Side-chain substitutions in a minibinder against GlcG

The target is GlcG, a bacterial protein. Its site is a mostly helical surface where aromatic and other hydrophobic side chains lie among polar residues and loop arginines.

Target sequence: MIEMTLEMAEQAVKAAQAKAVELGTPMSVSVVDEAGRLVLCARGDGASFSTTDTSKAKAVAAAAFRRPTKEMNELRESAPQFWGNVAHVFMGQALPSIGAVPIRKDGRVIGAIGCGGGTGQQDHECAEAGVAALEG

Starting minibinder: SNILRLREDGVDYVLDEDTGRLEVIDDSPDSDRETVLTVIFNEDGTVTKRQNAKDPKKYFPLIFKFFRRNYFGDD

Co-folded model of the target and the binder:
């Protein structure tokens, strides 16, 4: 069974950071495994120190919910009382906010990549670039 | 329905959507039955949280499953 490795995380982070440079937006990028354990975090030059925590928390949410965190943004729009506050249940460990995408192998979520520092859409695009680097 | 539930490994996860009250109740074999986490999502947008667990993160995997099952359909 394929599990998340540091080498995979390095490839994903490198691609996500390359996308952030292309967008002109300093970012932190975090990769977690399927249980939300941190594998690698890279704070890009110029990214705020707070983006390391938010990128990790977004990645945890994507792994745990097994879907891109942009979907939780859609839920927040329709049910803001609950979904706008759901992070309190997880004591800040998971942030269900746009910018993270699960990493899958053979249909199974093996982890996730999360990005912080840009707009939500930019963060999501960088996370997608990281996933795409592992699909080859 | 206005009540969403998951029971697994001796732990009950119950959300009453009408009151905004989520309870986690540990009735596992190594535990006396007790509510270990209560979260109330108040109408004014504030959150009231009471937790009685020594290690509340122990319950997070099944809380994630509860939300996956009830809101996303567990794949």
């Amino acid at each position: 069974m394929i599990e998340m490795t540091l080498e995979m995380a390095e490839q994903a982070v490198k691609a996500a950071q390359a996308k952030a440079v292309e967008l002109g937006t300093p970012m932190s990028v975090s990769v977690v495994d399927e249980a939300g354990r941190l594998v690698l975090c890279a704070r890009g030059d110029g990214a705020s120190f707070s983006t390391t925590d938010t990128s990790k928390a977004k990645a945890v949410a994507a792994a745990a919910f097994r879907r891109p965190t942009k979907e939780m943004n859609e839920l927040r729009e329709s049910a803001p009382q609950f979904w706008g506050n759901v992070a309190h249940v997880f004591m800040g460990q998971a942030l269900p906010s746009i910018g993270a995408v699960p990493i899958r192998k053979d249909g199974r979520v093996i982890g996730a990549i999360g990005c912080g520092g840009g707009t939500g859409q930019q963060d999501h695009e960088c996370a997608e670039a990281g996933v795409a680097a592992l699909e080859g | 329905s206005n009540i969403l539930r998951l029971r697994e490994d001796g732990v009950d996860y119950v959300l009453d959507e009408d009151t905004g009250r989520l309870e986690v109740i540990d009735d596992s074999p190594d535990s006396d039955r007790e509510t270990v986490l209560t979260v109330i999502f108040n109408e004014d947008g504030t959150v009231t949280k009471r937790q009685n667990a020594k290690d509340p993160k122990k319950y997070f995997p099944l809380i994630f499953k509860f939300f996956r099952r009830n809101y996303f359909g567990d794949d």

The site runs from target Ala64 to Ala94, and the binder meets it with a helix and several strands. All structures and outcomes here are computed predictions, plausible but untested by experiment. Each mutant is built on and compared with the parent sequence, meaning the best binder so far.

For the mutant combining glutamate 43 to glutamine, arginine 68 to tyrosine and phenylalanine 72 to proline, predicted affinity is lower than the parent's. In the parent's helix, Arg68 hydrogen bonds to the backbone of target Ala64, and Phe72 rests against target Phe65, Arg67, Met72 and Leu75. The binder's loop residue Glu43 only grazes target Gln81. The mutant cannot be placed reliably. Proline may disrupt the helix, but the effects cannot be separated.

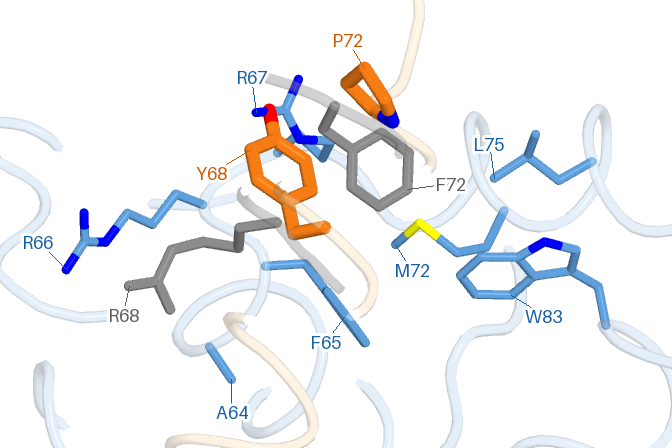
Arginine 68 to tyrosine and phenylalanine 72 to proline, overlaid on the parent's pose near target Phe65 and Met72, with old side chains gray, new ones orange and target residues blue. Here and below, any dashes link polar atoms that lie close in one sampled model; only those that persist from model to model count as bonds in the text.

Now, when it comes to glutamine 51 to isoleucine with aspartate 75 to glutamate, predicted binding stays about where it was. Strand position 51 still touches target Met91, and the binder's acidic tail still brushes target Arg66. Neither substitution is kept.

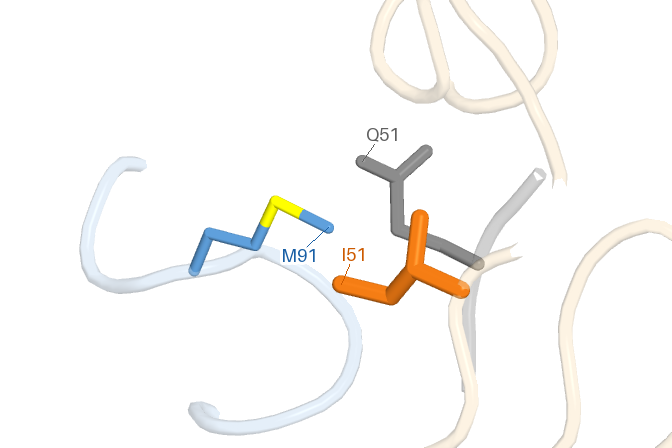
Glutamine 51 to isoleucine beside target Met91.

With isoleucine 63 to methionine and arginine 68 to tryptophan, affinity is estimated to be lower than the parent's. The binder's helical Ile63 normally sits against target Val89 and Phe90. No dependable pose emerges, and either substitution could be responsible.

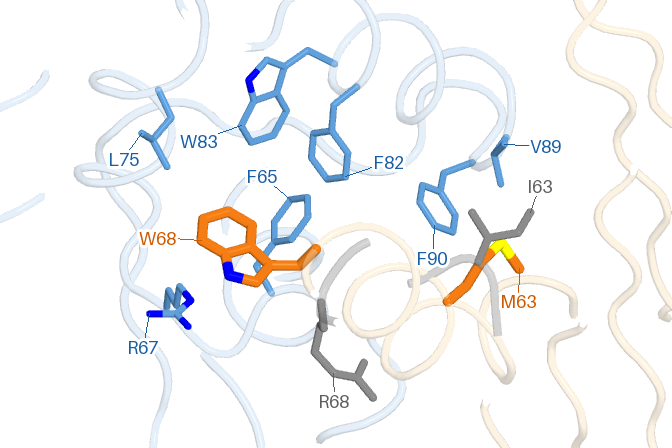
Isoleucine 63 to methionine and arginine 68 to tryptophan, with target Phe65, Val89 and Phe90.

Changing asparagine 42 to aspartate and phenylalanine 72 to glutamine is expected to weaken binding. The parent's strand residue Asn42 hardly reaches target Gln81, so losing the well-packed ring at 72 seems the likelier cause, though the mutant's position is unclear.

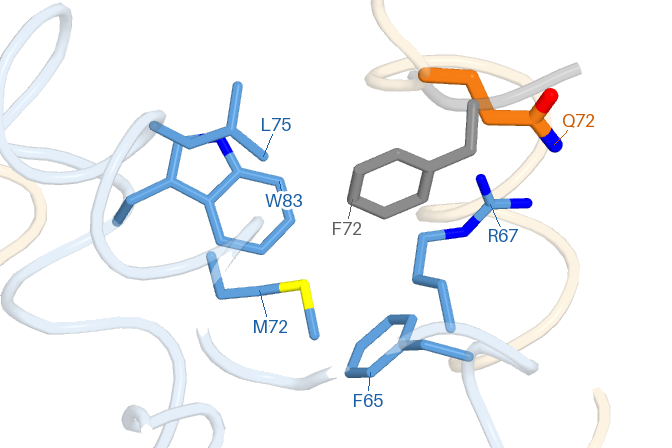
Phenylalanine 72 to glutamine, overlaid on the parent's pose near target Phe65, Met72 and Leu75.

For arginine 68 to methionine alone, predicted affinity is lower. Binder Arg68 lies along target Phe65 and Arg66. Methionine removes the positive charge near that target arginine, which might seem helpful, but its side chain cannot donate a hydrogen bond to target Ala64. That loss may matter more, although the new placement is uncertain.

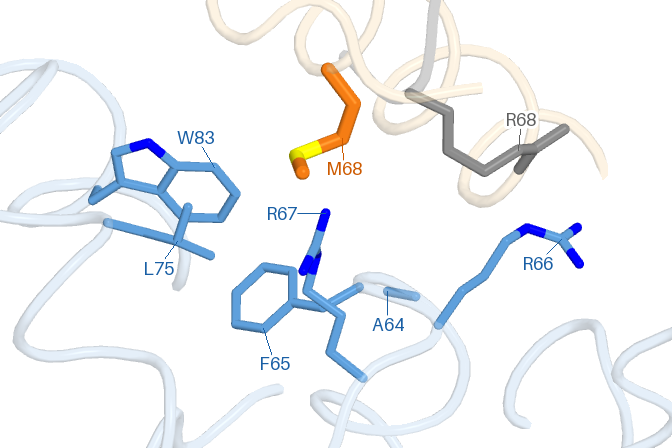
Arginine 68 to methionine near target Ala64, Phe65 and Arg66.

When it comes to arginine 68 to tyrosine by itself, modelled binding gets worse, again without a trustworthy pose. A rigid ring probably cannot reproduce arginine's flexible reach to the target backbone.

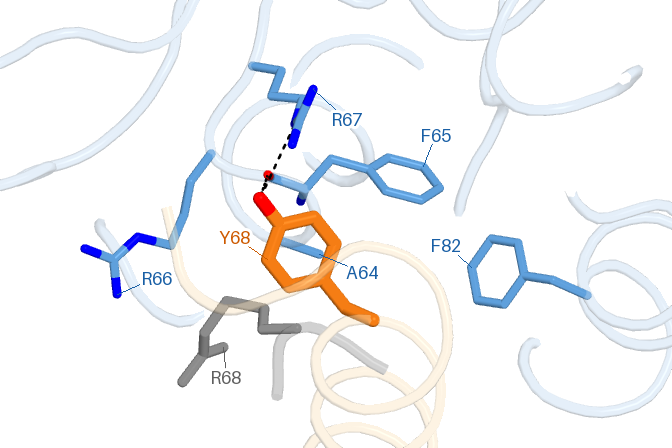
Arginine 68 to tyrosine near target Ala64, Phe65 and Arg66.

The phenylalanine 64 to tryptophan mutant's affinity is estimated to be lower than the parent's. The binder's helical Phe64 nestles among target Ala64, Phe65, Phe90 and Ala94. Tryptophan may be too large for that space, though no reliable complex confirms this.

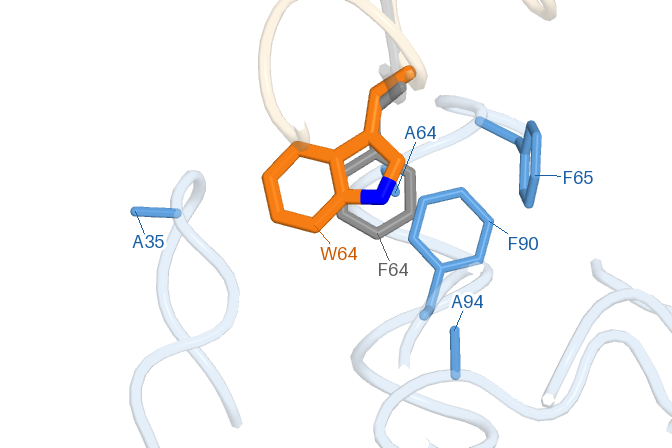
Phenylalanine 64 to tryptophan among target Ala64, Phe65, Phe90 and Ala94.

Changing phenylalanine 41 to leucine and phenylalanine 64 to asparagine is expected to make binding weaker. On a binder strand, Phe41 covers target Phe82, Asn85, Val86 and Val89, while its backbone hydrogen bonds to target Gln81. Two central rings disappear together, and the mutant finds no convincing position, so neither loss can be singled out.

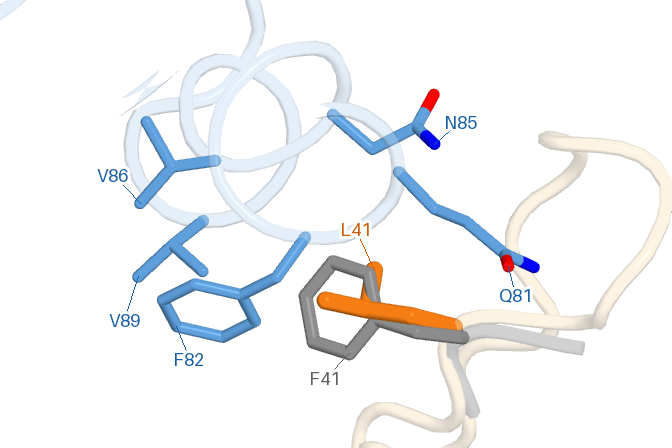
Phenylalanine 41 to leucine beside target Phe82, Asn85 and Val89.

For lysine 49 to glutamate, phenylalanine 67 to histidine and phenylalanine 72 to aspartate together, predicted affinity is lower. The parent's strand residue Lys49 skims target His88 and Met91, while its helical Phe67 presses against target Phe65, Phe82, Trp83 and Phe90. Polar replacements probably suit this greasy surface poorly, but their contacts cannot be established.

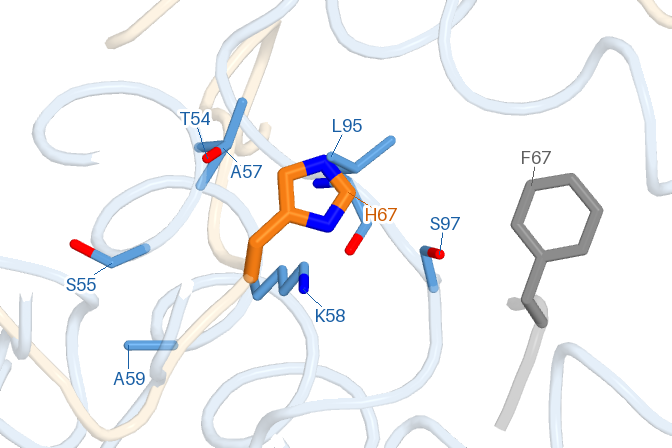
Phenylalanine 67 to histidine, overlaid on the parent's pose, with target Thr54, Lys58 and Leu95.

With phenylalanine 67 to methionine, modelled binding stays about where it was. Methionine reaches the same aromatic target residues, suggesting that a ring is unnecessary here. The parent sequence is unchanged.

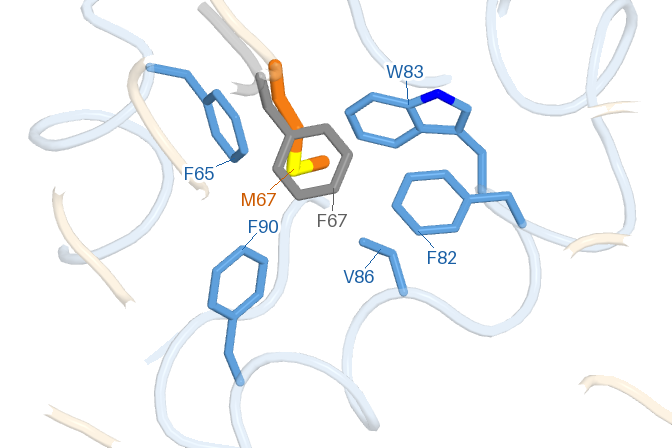
Phenylalanine 67 to methionine among target Phe65, Phe82, Trp83 and Phe90.

The phenylalanine 67 to leucine mutant's affinity is estimated to be higher, and it becomes the parent sequence. Leucine keeps the same aromatic neighbours. Elsewhere, binder Leu22 gains contact with target Phe82 and binder Asp75 makes a backbone hydrogen bond with target Arg66, while binder Phe41 loses its bond to target Gln81. The compact side chain may let the binder settle differently.

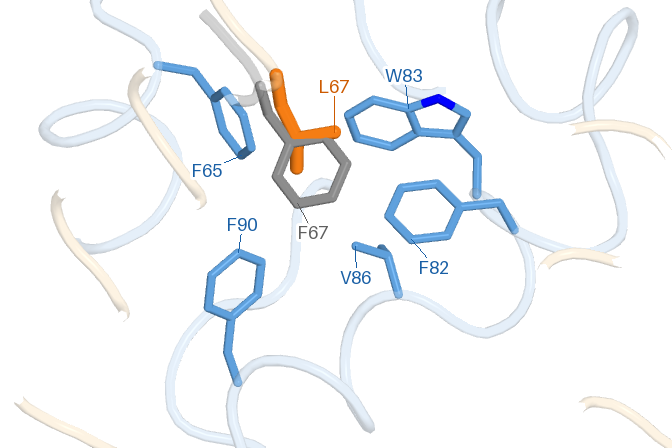
Phenylalanine 67 to leucine among target Phe65, Phe82, Trp83 and Phe90.

Changing tyrosine 71 to phenylalanine is expected to weaken binding. Both rings reach from the binder's helix to target Leu75 and Trp83, so the contacts do not explain the preference for the hydroxyl.

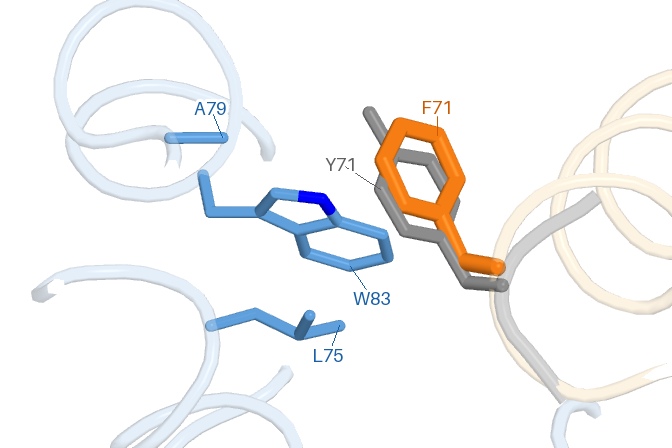
Tyrosine 71 to phenylalanine beside target Leu75 and Trp83.

For aspartate 18 to asparagine with phenylalanine 41 to serine, predicted affinity is higher, and both are carried forward. Loop position 18 only grazes target Gln81 either way. Binder Ser41 gives up the ring's contact with target Phe82 but hydrogen bonds to target Asn85 and the backbone of target Gln81. These bonds may suit the site's polar edge, though neither substitution is tested alone.

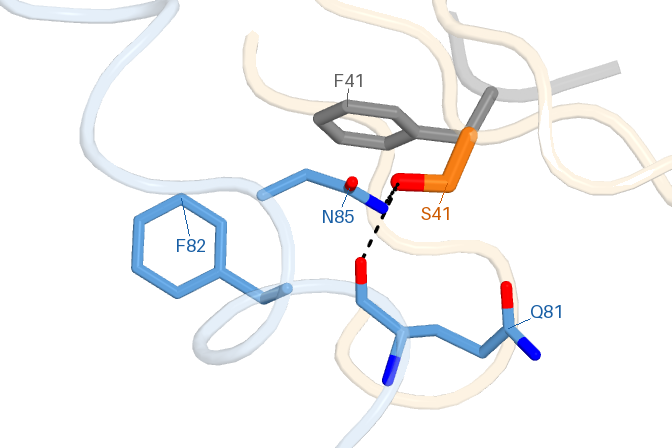
Phenylalanine 41 to serine beside target Gln81, Phe82 and Asn85.

When it comes to phenylalanine 72 to asparagine, predicted binding gets far worse. Asparagine hydrogen bonds to target Arg67 and the backbone of target Phe65, but abandons target Met72 and Leu75. The new bonds apparently cannot repay the lost hydrophobic packing.

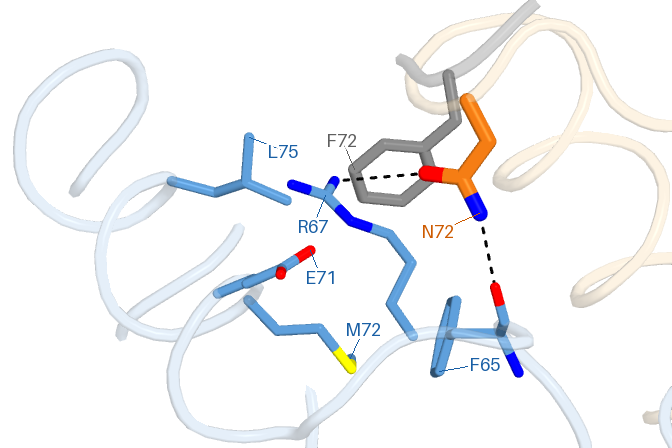
Phenylalanine 72 to asparagine near target Phe65, Arg67, Met72 and Leu75.

With tyrosine 13 to isoleucine, serine 41 to phenylalanine and asparagine 42 to histidine, affinity is estimated to be higher, and all three strand substitutions are kept. Binder Phe41 trades serine's hydrogen bonds for broad contact with target Gln81, Phe82, Asn85, Val86 and Val89. Binder His42 just brushes target Gln81, and position 13 has no lasting target contact before or after. Binder Glu43 and Lys49 gain backbone hydrogen bonds with target Gln81 and His88, respectively. Since an earlier mutant improved while losing Phe41, the ring's value may depend on the accompanying substitutions.

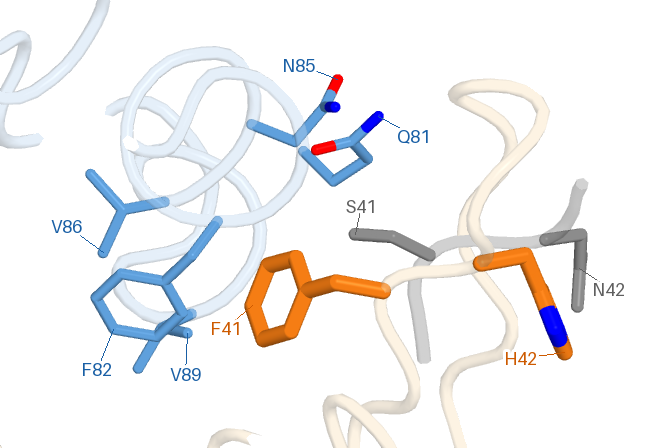
Serine 41 to phenylalanine and asparagine 42 to histidine, with target Gln81, Phe82, Asn85 and Val89.

Changing glutamate 43 to histidine, valine 47 to histidine and isoleucine 63 to phenylalanine is expected to make binding far weaker. Binder His43 still hydrogen bonds to target Gln81, while strand position 47 keeps target His88 but loses target Asn85. Binder Phe63 spreads onto target Phe82 and Val86, as binder Phe41 loses target Val86 and binder Leu67 loses target Phe90. The larger ring may crowd its neighbours, but its effect is not isolated.

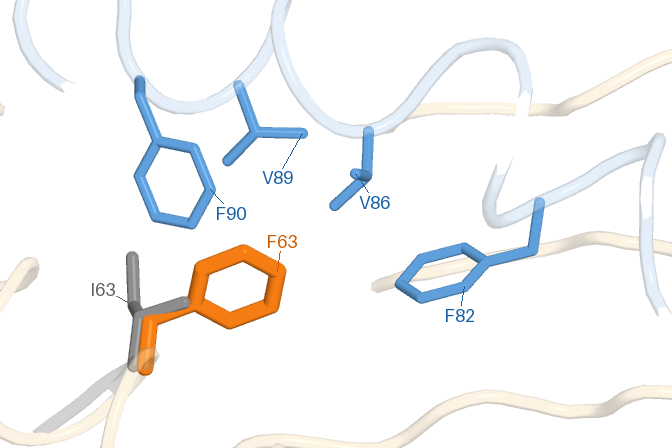
Isoleucine 63 to phenylalanine among target Phe82, Val86, Val89 and Phe90.

The best design overall carries tyrosine 13 to isoleucine, aspartate 18 to asparagine, asparagine 42 to histidine and phenylalanine 67 to leucine, with phenylalanine back at 41. It is predicted to bind far better than the start, through a confidently modelled interface that includes a salt bridge from binder Asp74 to target Arg67.

Final sequence: SNILRLREDGVDIVLDENTGRLEVIDDSPDSDRETVLTVIFHEDGTVTKRQNAKDPKKYFPLIFKFLRRNYFGDD

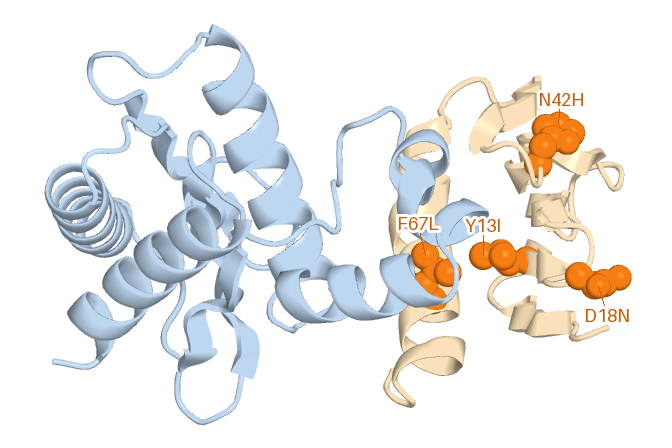
The whole final complex, with the target pale blue, the binder pale orange and side chains that differ from the start as orange spheres.

The predictions favor a binder whose helix lays a hydrophobic face, Phe60, Ile63, Phe64, Leu67 and Phe72, across target Phe65, Phe90 and their neighbours. Leucine does best of the residues tried at binder position 67, arginine at 68 despite the nearby positive charge, and tyrosine at 71. On the binder's strands, position 41 can serve through aromatic packing or serine's hydrogen bonds, with phenylalanine in the best design, while Glu43, Lys49 and the acidic tail add polar contacts around the edge. The predictions disfavor polar residues at binder position 72, tryptophan at 64 and, less certainly, extra bulk at 47 and 63.